Side-chain substitutions in a minibinder against 5-formyltetrahydrofolate cyclo-ligase

A phenylalanine in a short loop stands out on the surface of 5-formyltetrahydrofolate cyclo-ligase from Acholeplasmataceae, the target here. Nearby loops carry a histidine and a tyrosine, and alongside them runs a helix rich in charged side chains. The binder is a helical minibinder of 73 residues. All structures and binding effects described here are predicted by computation, not measured in a laboratory.

Target sequence: MNKSELRKLIVEKRTGISSKQKLESKQRIIEQIKEDEHFLKADFVGLYYPAHQEMDITELIMLYPNKVFAYPKIVNDKIMYLQIDKNTELKSSSFGVKEPIYGFDITSKLEVILVPALGMTQNNYRLGYGKGYFDKFFKVYPNAYKIGIIYEGEEVTFEPTSFDVPLDSYFKG

Starting binder sequence: NEELIRAIERLAREYVKAGREAQANSVGDYDDDDFFFHEMDGALEEFKRRNGGDEEKVSLAFQIFSKLWDEAA

Predicted structure:
């Protein structure tokens, strides 16, 4: 099964998950994040605004007001992380992904990045949406601790290429 | 239910048409999945607005959308 077929299967399964189950899954992920030493020690955290059935963990912004959070923005086919807070306005980009309109570029300060995923391999390779923006980004900015976020049962198998960059760990909920 | 299936098909055809037209006119480094998931998200959100978020019905809507997307390739 190729990556495109895997993506469609996973997203189809996610549409069958009830709102109550999605909330419970999110809560389990939040509890794991709250106990993670890399996250707890970090002052600068890459987060994301959920799209395409991604798990919504944005409540971390409210739970940790003393941490600095950033959302990714695509500029010239590259990711940069713009600092955000609860009042930051988001604008829909191409394909409906929400991005911050304005913010300081804190890409080089990020200590931990919480990375949305459709699936994870046992060797920590991420299955995401097609373009490999995160893989390209992690090659340039390799030092942040990278944590994938999936629903329970979204472990997958695929053969990584030389363009794929593994994450450091993942949580499932 | 035949009435629900027809309603889903009508909605999905609108989004499939829009997505395939956008894909045909696109410039840039986008692939089939980019257009598929964008239009699928739109279709499912509109379906939920009209019919509620019953997961069985939403899953059926996804299946019908995916079938029509492939047929329009």
């Amino acid at each position: 099964m190729n990556k495109s077929e895997l993506r469609k299967l996973i997203v189809e399964k996610r549409t069958g998950i009830s709102s109550k189950q999605k909330l419970e899954s999110k809560q389990r992920i939040i509890e794991q994040i709250k106990e993670d030493e890399h996250f707890l020690k970090a002052d600068f955290v890459g987060l994301y605004y959920p799209a395409h059935q991604e798990m919504d963990i944005t409540e971390l912004i409210m739970l940790y007001p003393n941490k600095v959070f950033a959302y990714p923005k695509i500029v010239n086919d590259k990711i940069m992380y713009l600092q955000i807070d609860k009042n930051t306005e988001l604008k829909s980009s191409s394909f409906g992904v929400k991005e911050p309109i304005y913010g300081f570029d804190i890409t080089s300060k990020l200590e931990v990045i919480l990375v949305p995923a459709l699936g994870m391999t046992q060797n920590n390779y991420r299955l995401g949406y097609g373009k490999g923006y995160f893989d390209k980004f992690f090659k340039v900015y390799p030092n942040a601790y990278k944590i994938g976020i999936i629903y329970e049962g979204e472990e997958v198998t695929f053969e990584p290429t030389s363009f794929d960059v593994p994450l450091d760990s993942y949580f499932k909920g | 239910n035949e009435e629900l299936i027809r309603a889903i098909e009508r909605l999905a055809r609108e989004y499939v048409k829009a997505g395939r037209e956008a894909q045909a006119n696109s410039v840039g480094d986008y692939d089939d999945d980019d257009f598929f998931f964008h239009e699928m998200d739109g279709a499912l959100e509109e379906f939920k607005r009209r019919n509620g978020g019953d997961e069985e019905k939403v899953s059926l809507a996804f299946q019908i959308f995916s079938k029509l997307w492939d047929e329009a390739a």

Each variant is built on the running best, initially the starting design, and is compared with it. Substitutions always refer to the binder.

The first variant, D32M/D34N, is computed to be unfavorable. It removes negative charge from an acidic stretch of the binder's second helix, putting in a hydrophobic methionine and a neutral amide. Neither the starting design nor this variant can be placed reliably on the target, so no contacts are available to explain the result.

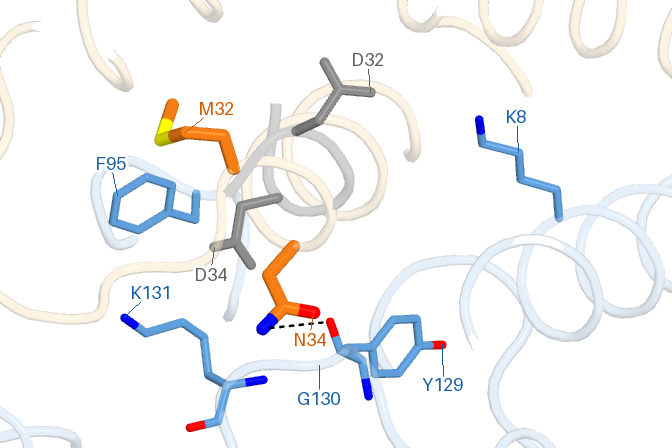
D32M/D34N near target Lys8, Phe95, Tyr129 and Lys131, with old side chains in gray, new ones in orange and target residues in blue. Only one of the repeated predictions is pictured each time, with dashes for its possible hydrogen bonds; the discussion ignores those that don't recur across predictions.

D34S/F35V is also computed to be unfavorable. In the same helix, an aspartate becomes a small hydroxyl residue and an aromatic ring gives way to valine. Serine and valine are both modest helix formers, which might matter, but the binding geometry remains uncertain.

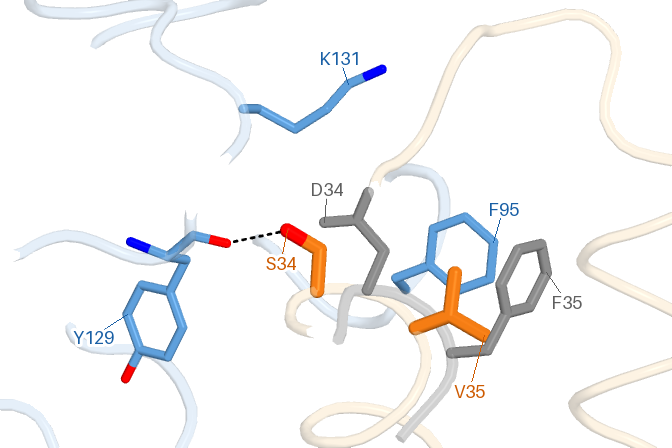
D34S/F35V with target Phe95, Tyr129 and Lys131.

For F37D/E55Q, the computed effect is unfavorable. A carboxylate replaces a hydrophobic ring in the second helix, while the third helix loses a negative charge. With no dependable model of the complex, the cause stays open, and the starting design remains the running best.

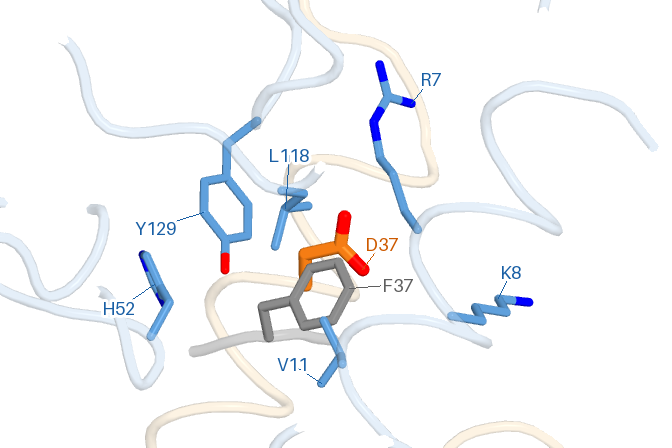
F37D among target Arg7, Lys8, Val11, His52 and Tyr129.

V58N/S59T is computed to be strongly favorable and becomes the running best. The binder now has a well-defined position on the target. In its third helix, Thr59 hydrogen-bonds to target Thr15 and to the backbone of target Gly16, while Asn58 only grazes that threonine. Threonine keeps serine's hydroxyl and adds a methyl group that may hold it in a useful orientation. Position 59 has the clearer contacts, but the two substitutions arrive together and share the credit.

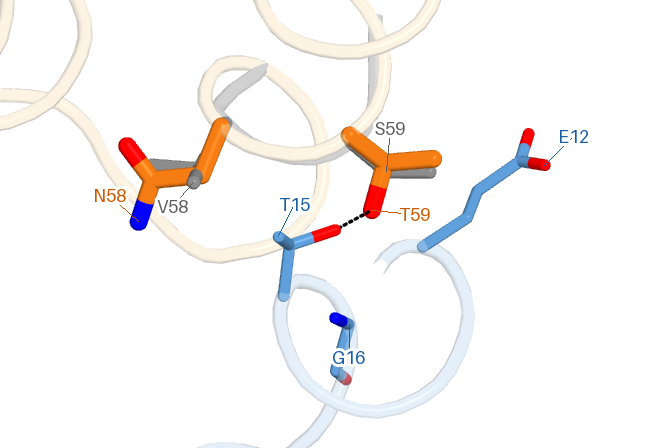
V58N/S59T beside target Glu12, Thr15 and Gly16.

On this new background, H38W/D41Y is computed to be unfavorable. In the binder's second helix, His38 rests against target Phe95 and hydrogen-bonds to its backbone, while Asp41 hydrogen-bonds to target His52. Tryptophan keeps only the packing. Tyrosine spreads over target Val11, His52, Gln53 and Tyr129, bonding to Tyr129 in place of His52, and binder Asp34 and Phe35 lose touch with target Phe95. Larger rings apparently do not make up for the original polar pairings.

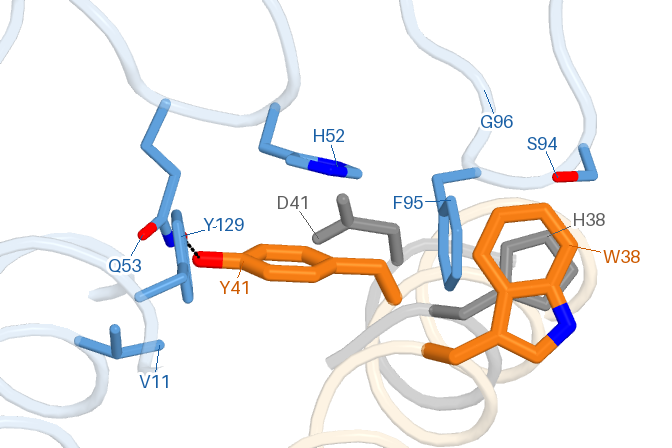
H38W/D41Y with target Val11, His52, Gln53, Phe95 and Tyr129.

The pair F37M/N58H is computed to be unfavorable. Binder Phe37 nestles among target Arg7, Lys8, Val11 and Tyr129, where a flat ring can meet both hydrophobic groups and the hydrocarbon stems of basic side chains. Methionine reaches only Val11 and Tyr129, and binder Asp33 loses its salt bridge to target Lys8. Binder His58 is as peripheral as the asparagine was, so the missing ring is the likelier cause.

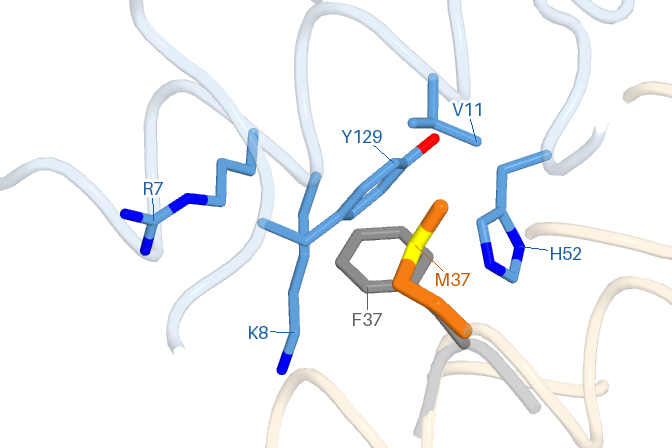
F37M amid target Arg7, Lys8, Val11 and Tyr129.

D29N/F37I is computed to be strongly unfavorable. In the binder's loop, Asn29 keeps a backbone hydrogen bond to target Lys131, adds packing there and bonds to target Asp77. Ile37, however, lets go of target Arg7 and Lys8, lying against Val11, His52 and Tyr129. Also lost are the salt bridge from binder Asp33 to target Lys8, the packing of binder Asp41 against target His52, and the bond from binder Thr59 to target Thr15. Gains in the loop seem outweighed by losses along both helices.

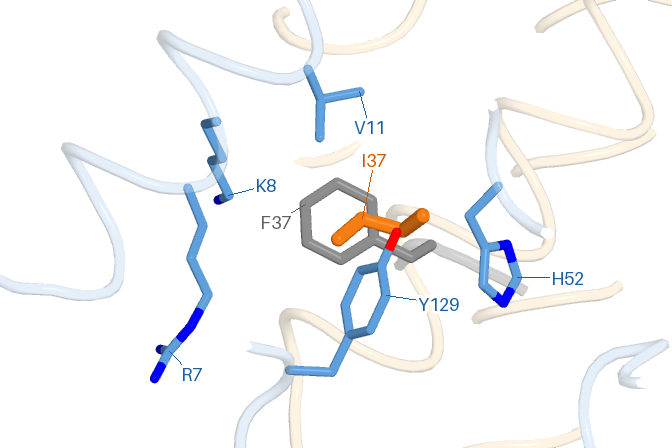
F37I with target Arg7, Lys8, Val11, His52 and Tyr129.

With D33E/F37L, the computed effect is strongly unfavorable. Binder Asp33 hydrogen-bonds to target Ser4 and pairs with target Arg7 and Lys8; the longer glutamate engages only Arg7. Leucine, like methionine, retains just target Val11 and Tyr129. Contacts appear elsewhere, including a salt bridge from binder Asp34 to target Lys131, but binder Phe62 leaves target Lys8. Preserving charge and hydrophobicity is apparently not enough when shape changes.

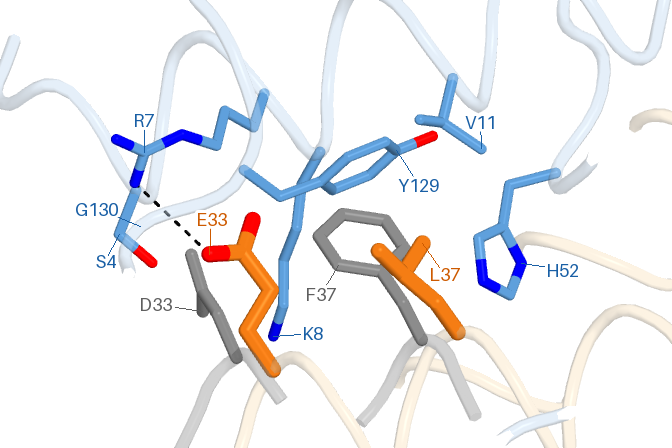
D33E/F37L near target Ser4, Arg7, Lys8, Val11 and Tyr129.

G53D/Q63R is computed to be favorable, and it joins V58N/S59T in the running best. Binder Gly53, in a loop, has no lasting contact with the target, whereas aspartate hydrogen-bonds to target Ser19. In the third helix, arginine turns glutamine's hydrogen bond with target Glu12 into a salt bridge and lies along that side chain. Binder Asp41 also gains a bond to the backbone of target His52, although binder Asp29 loses its bond to target Lys131. Either new polar pairing could account for the gain.

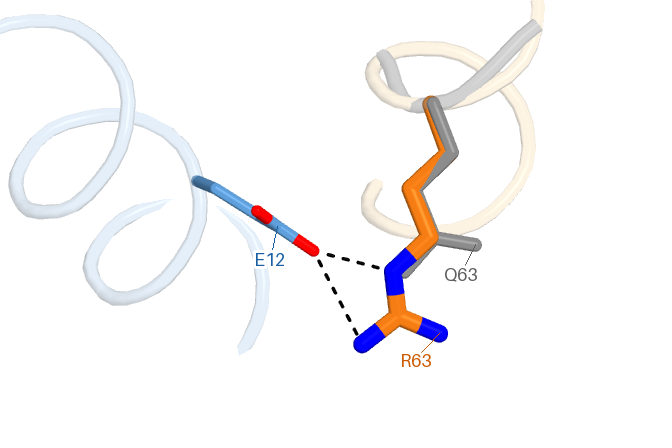
Q63R beside target Glu12.

F36R/D41A is computed to be strongly unfavorable. Binder Phe36 leans on target Lys8, but arginine finds no stable partner, perhaps because both side chains are positive. Alanine touches target His52 and Gln53 but cannot reproduce the aspartate's hydrogen bonds. The binder shifts, its Asp29 engaging target Lys131, Tyr133 and Lys136, while its Asp33 loses the salt bridge to target Arg7 and its Asp53 the bond to target Ser19.

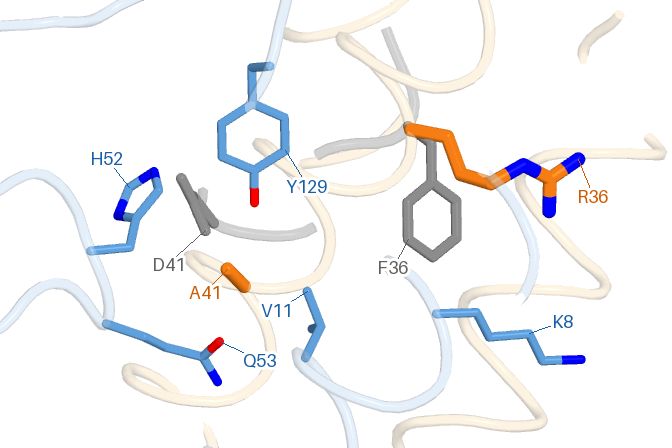
F36R/D41A with target Lys8, Val11, His52 and Gln53.

The variant Y30Q/T59H is computed to be strongly unfavorable. Tyr30, in the binder's loop, spans target Phe95 and Lys131, and glutamine keeps only the Phe95 contact. Histidine at position 59 settles against target Glu12, giving up the hydrogen bonds to target Thr15 and Gly16. An imidazole is probably too bulky to stand in for a short hydroxyl side chain so near the target's backbone.

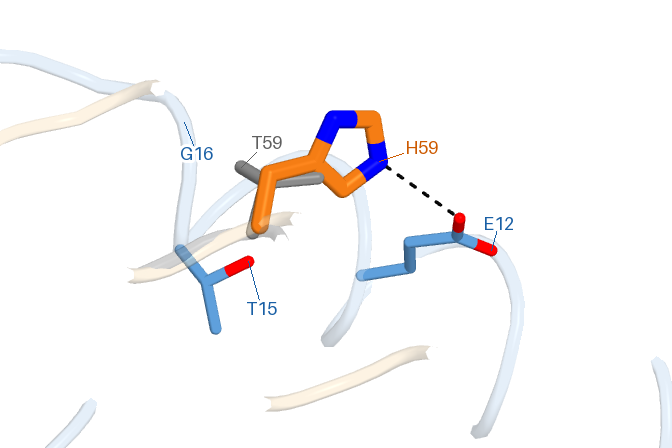
T59H near target Glu12, Thr15 and Gly16.

For F36D/E55V, the computed outcome is strongly unfavorable. In the running best, Phe36 contacts target Lys8, and Glu55 of the third helix lies over target Gly16 and Ser18. The variant can no longer be positioned with confidence, so individual losses cannot be traced. Both new residues favor helices less than those they replace, which may contribute.

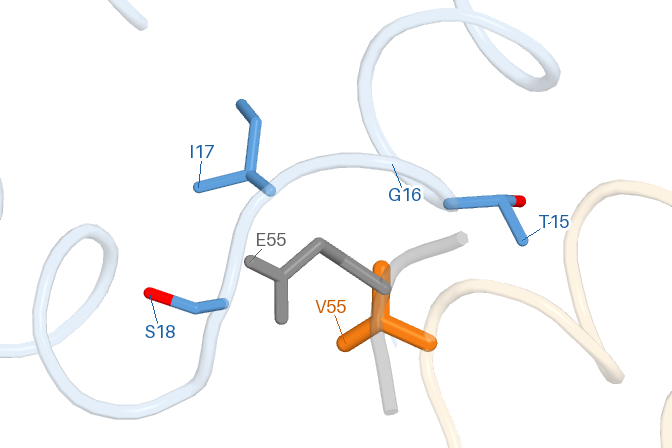
E55V alongside target Thr15, Gly16, Ile17 and Ser18.

D34F/H38V is computed to be unfavorable. Phenylalanine at position 34 keeps the contact with target Phe95 and extends to target Lys131. Valine still touches Phe95, but its side chain cannot hydrogen-bond to that residue's backbone as histidine does. Binder Phe35 also parts from target Phe95, and binder Asp41 loses a bond to target His52. Extra hydrophobic surface seems a poor exchange for these interactions.

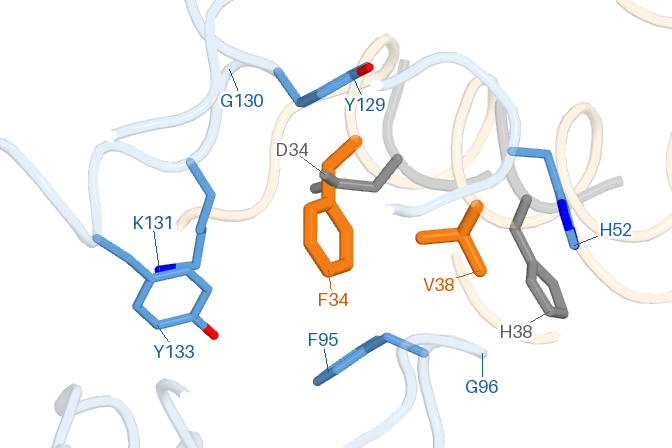
D34F/H38V with target His52, Phe95, Tyr129 and Lys131.

The computed effect of D41E/R63A is strongly unfavorable. Glutamate still bonds to the side chain of target His52 but misses its backbone, suggesting that aspartate's shorter reach fits better. Alanine forfeits the salt bridge and scarcely reaches target Glu12. The third helix appears to loosen more widely, as binder Thr59 loses its hydrogen bonds and binder Phe62 its contact with target Lys8.

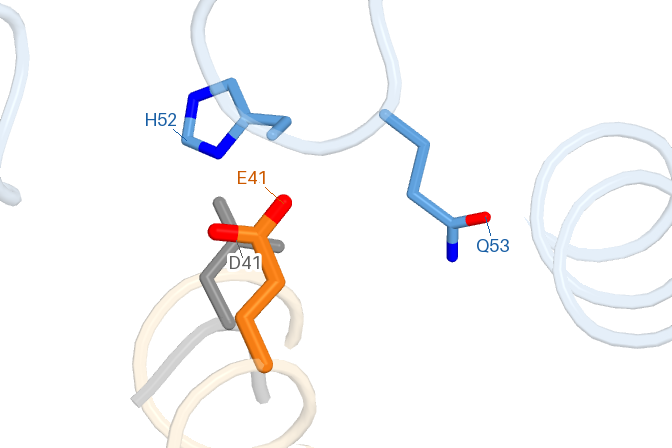
D41E beside target His52 and Gln53.

D41L/N58Y is likewise computed to be strongly unfavorable. Leucine resembles aspartate in shape and sits against target His52 and Tyr129, but offers no polar group. Tyrosine adds packing with target Thr15 and Gln53. The binder moves, its Tyr30 leaving target Phe95 for Gly132 and Phe163, and its Asp33 leaving target Ser4. Since the alanine variant also shifts, polar contacts at position 41 may help set the binder's orientation.

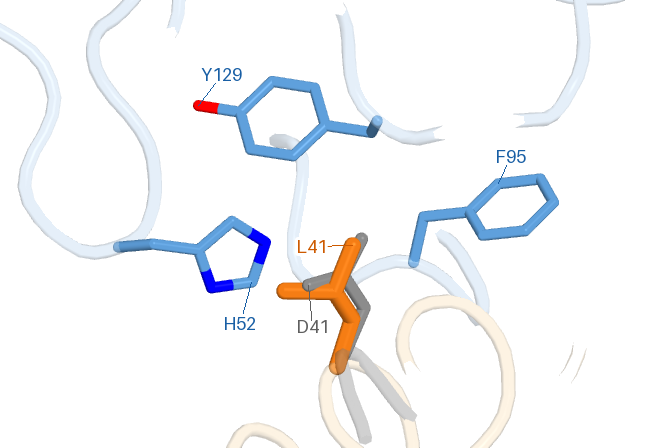
D41L near target His52, Phe95 and Tyr129, with the old binder superimposed on the new pose.

D34K/F62V is computed to be strongly unfavorable. Binder Phe62 stretches along the target helix across Lys8, Val11, Glu12 and Thr15, whereas valine covers only Glu12 and Thr15. Lysine at position 34 still touches target Phe95, although it brings positive charge near target Lys131. A new salt bridge from binder Asp70 to target Lys8 does not rescue the variant; the smaller side chain, the reversed charge or both may be responsible.

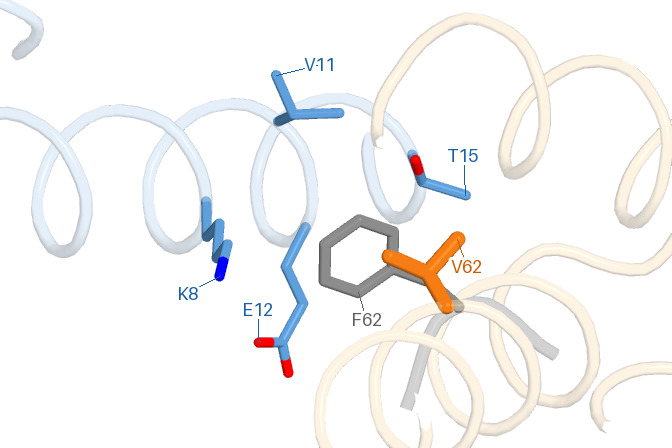
F62V against target Lys8, Val11, Glu12 and Thr15.

D34Q/H38V is computed to be unfavorable. Glutamine contacts target Phe95 and Lys131, much as phenylalanine does at this position. Valine again lacks the bond to the backbone of target Phe95, and binder Phe35 again loses its packing there. The similar outcome with either a polar or an aromatic residue at position 34 points toward the loss of binder His38, though both variants also remove Asp34.

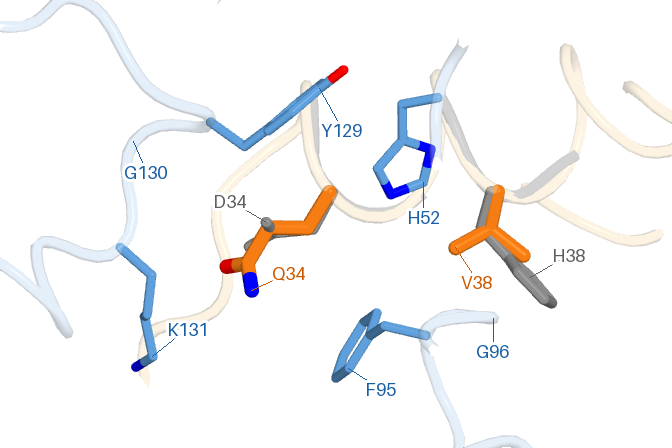
D34Q/H38V with target His52, Phe95, Gly96 and Lys131.

The best design overall carries G53D/V58N/S59T/Q63R. Together these substitutions are computed to be strongly favorable relative to the start, and the interface is predicted with confidence.

Final binder sequence: NEELIRAIERLAREYVKAGREAQANSVGDYDDDDFFFHEMDGALEEFKRRNGDDEEKNTLAFRIFSKLWDEAA

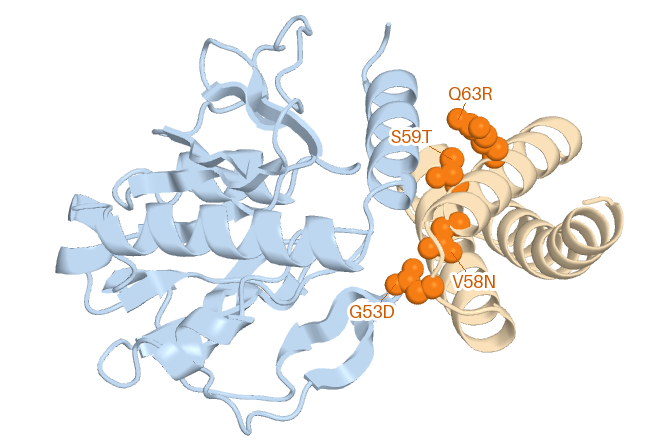
The final complex, with the target in pale blue, the binder in pale orange and side chains that differ from the start as orange spheres.

Against this target, the predictions favor aromatic packing framed by closely fitted polar contacts, with the caution that every substitution is tested as part of a pair. Along the target helix, they favor phenylalanine at binder positions 36, 37 and 62, which together cover target Arg7, Lys8, Val11, Glu12 and Thr15 and reach the nearby Tyr129. Complementary charges flank these rings, with binder Asp33 meeting target Arg7 and binder Arg63 meeting target Glu12. Short polar side chains suit the far end of that helix: binder Thr59, accompanied by Asn58, for target Thr15 and Gly16, and binder Asp53 for target Ser19.

Around target Phe95, the preferred arrangement combines binder Tyr30, Asp34 and Phe35 with a histidine at position 38 that both packs and hydrogen-bonds to the backbone. At binder position 41, aspartate is favored, bonding to both the side chain and the backbone of target His52. The predictions argue against trading the phenylalanines for aliphatic or charged residues, lengthening Asp33 or Asp41, and putting bulkier or nonpolar side chains at binder positions 38 and 41 or histidine at 59, even when new contacts appear in return.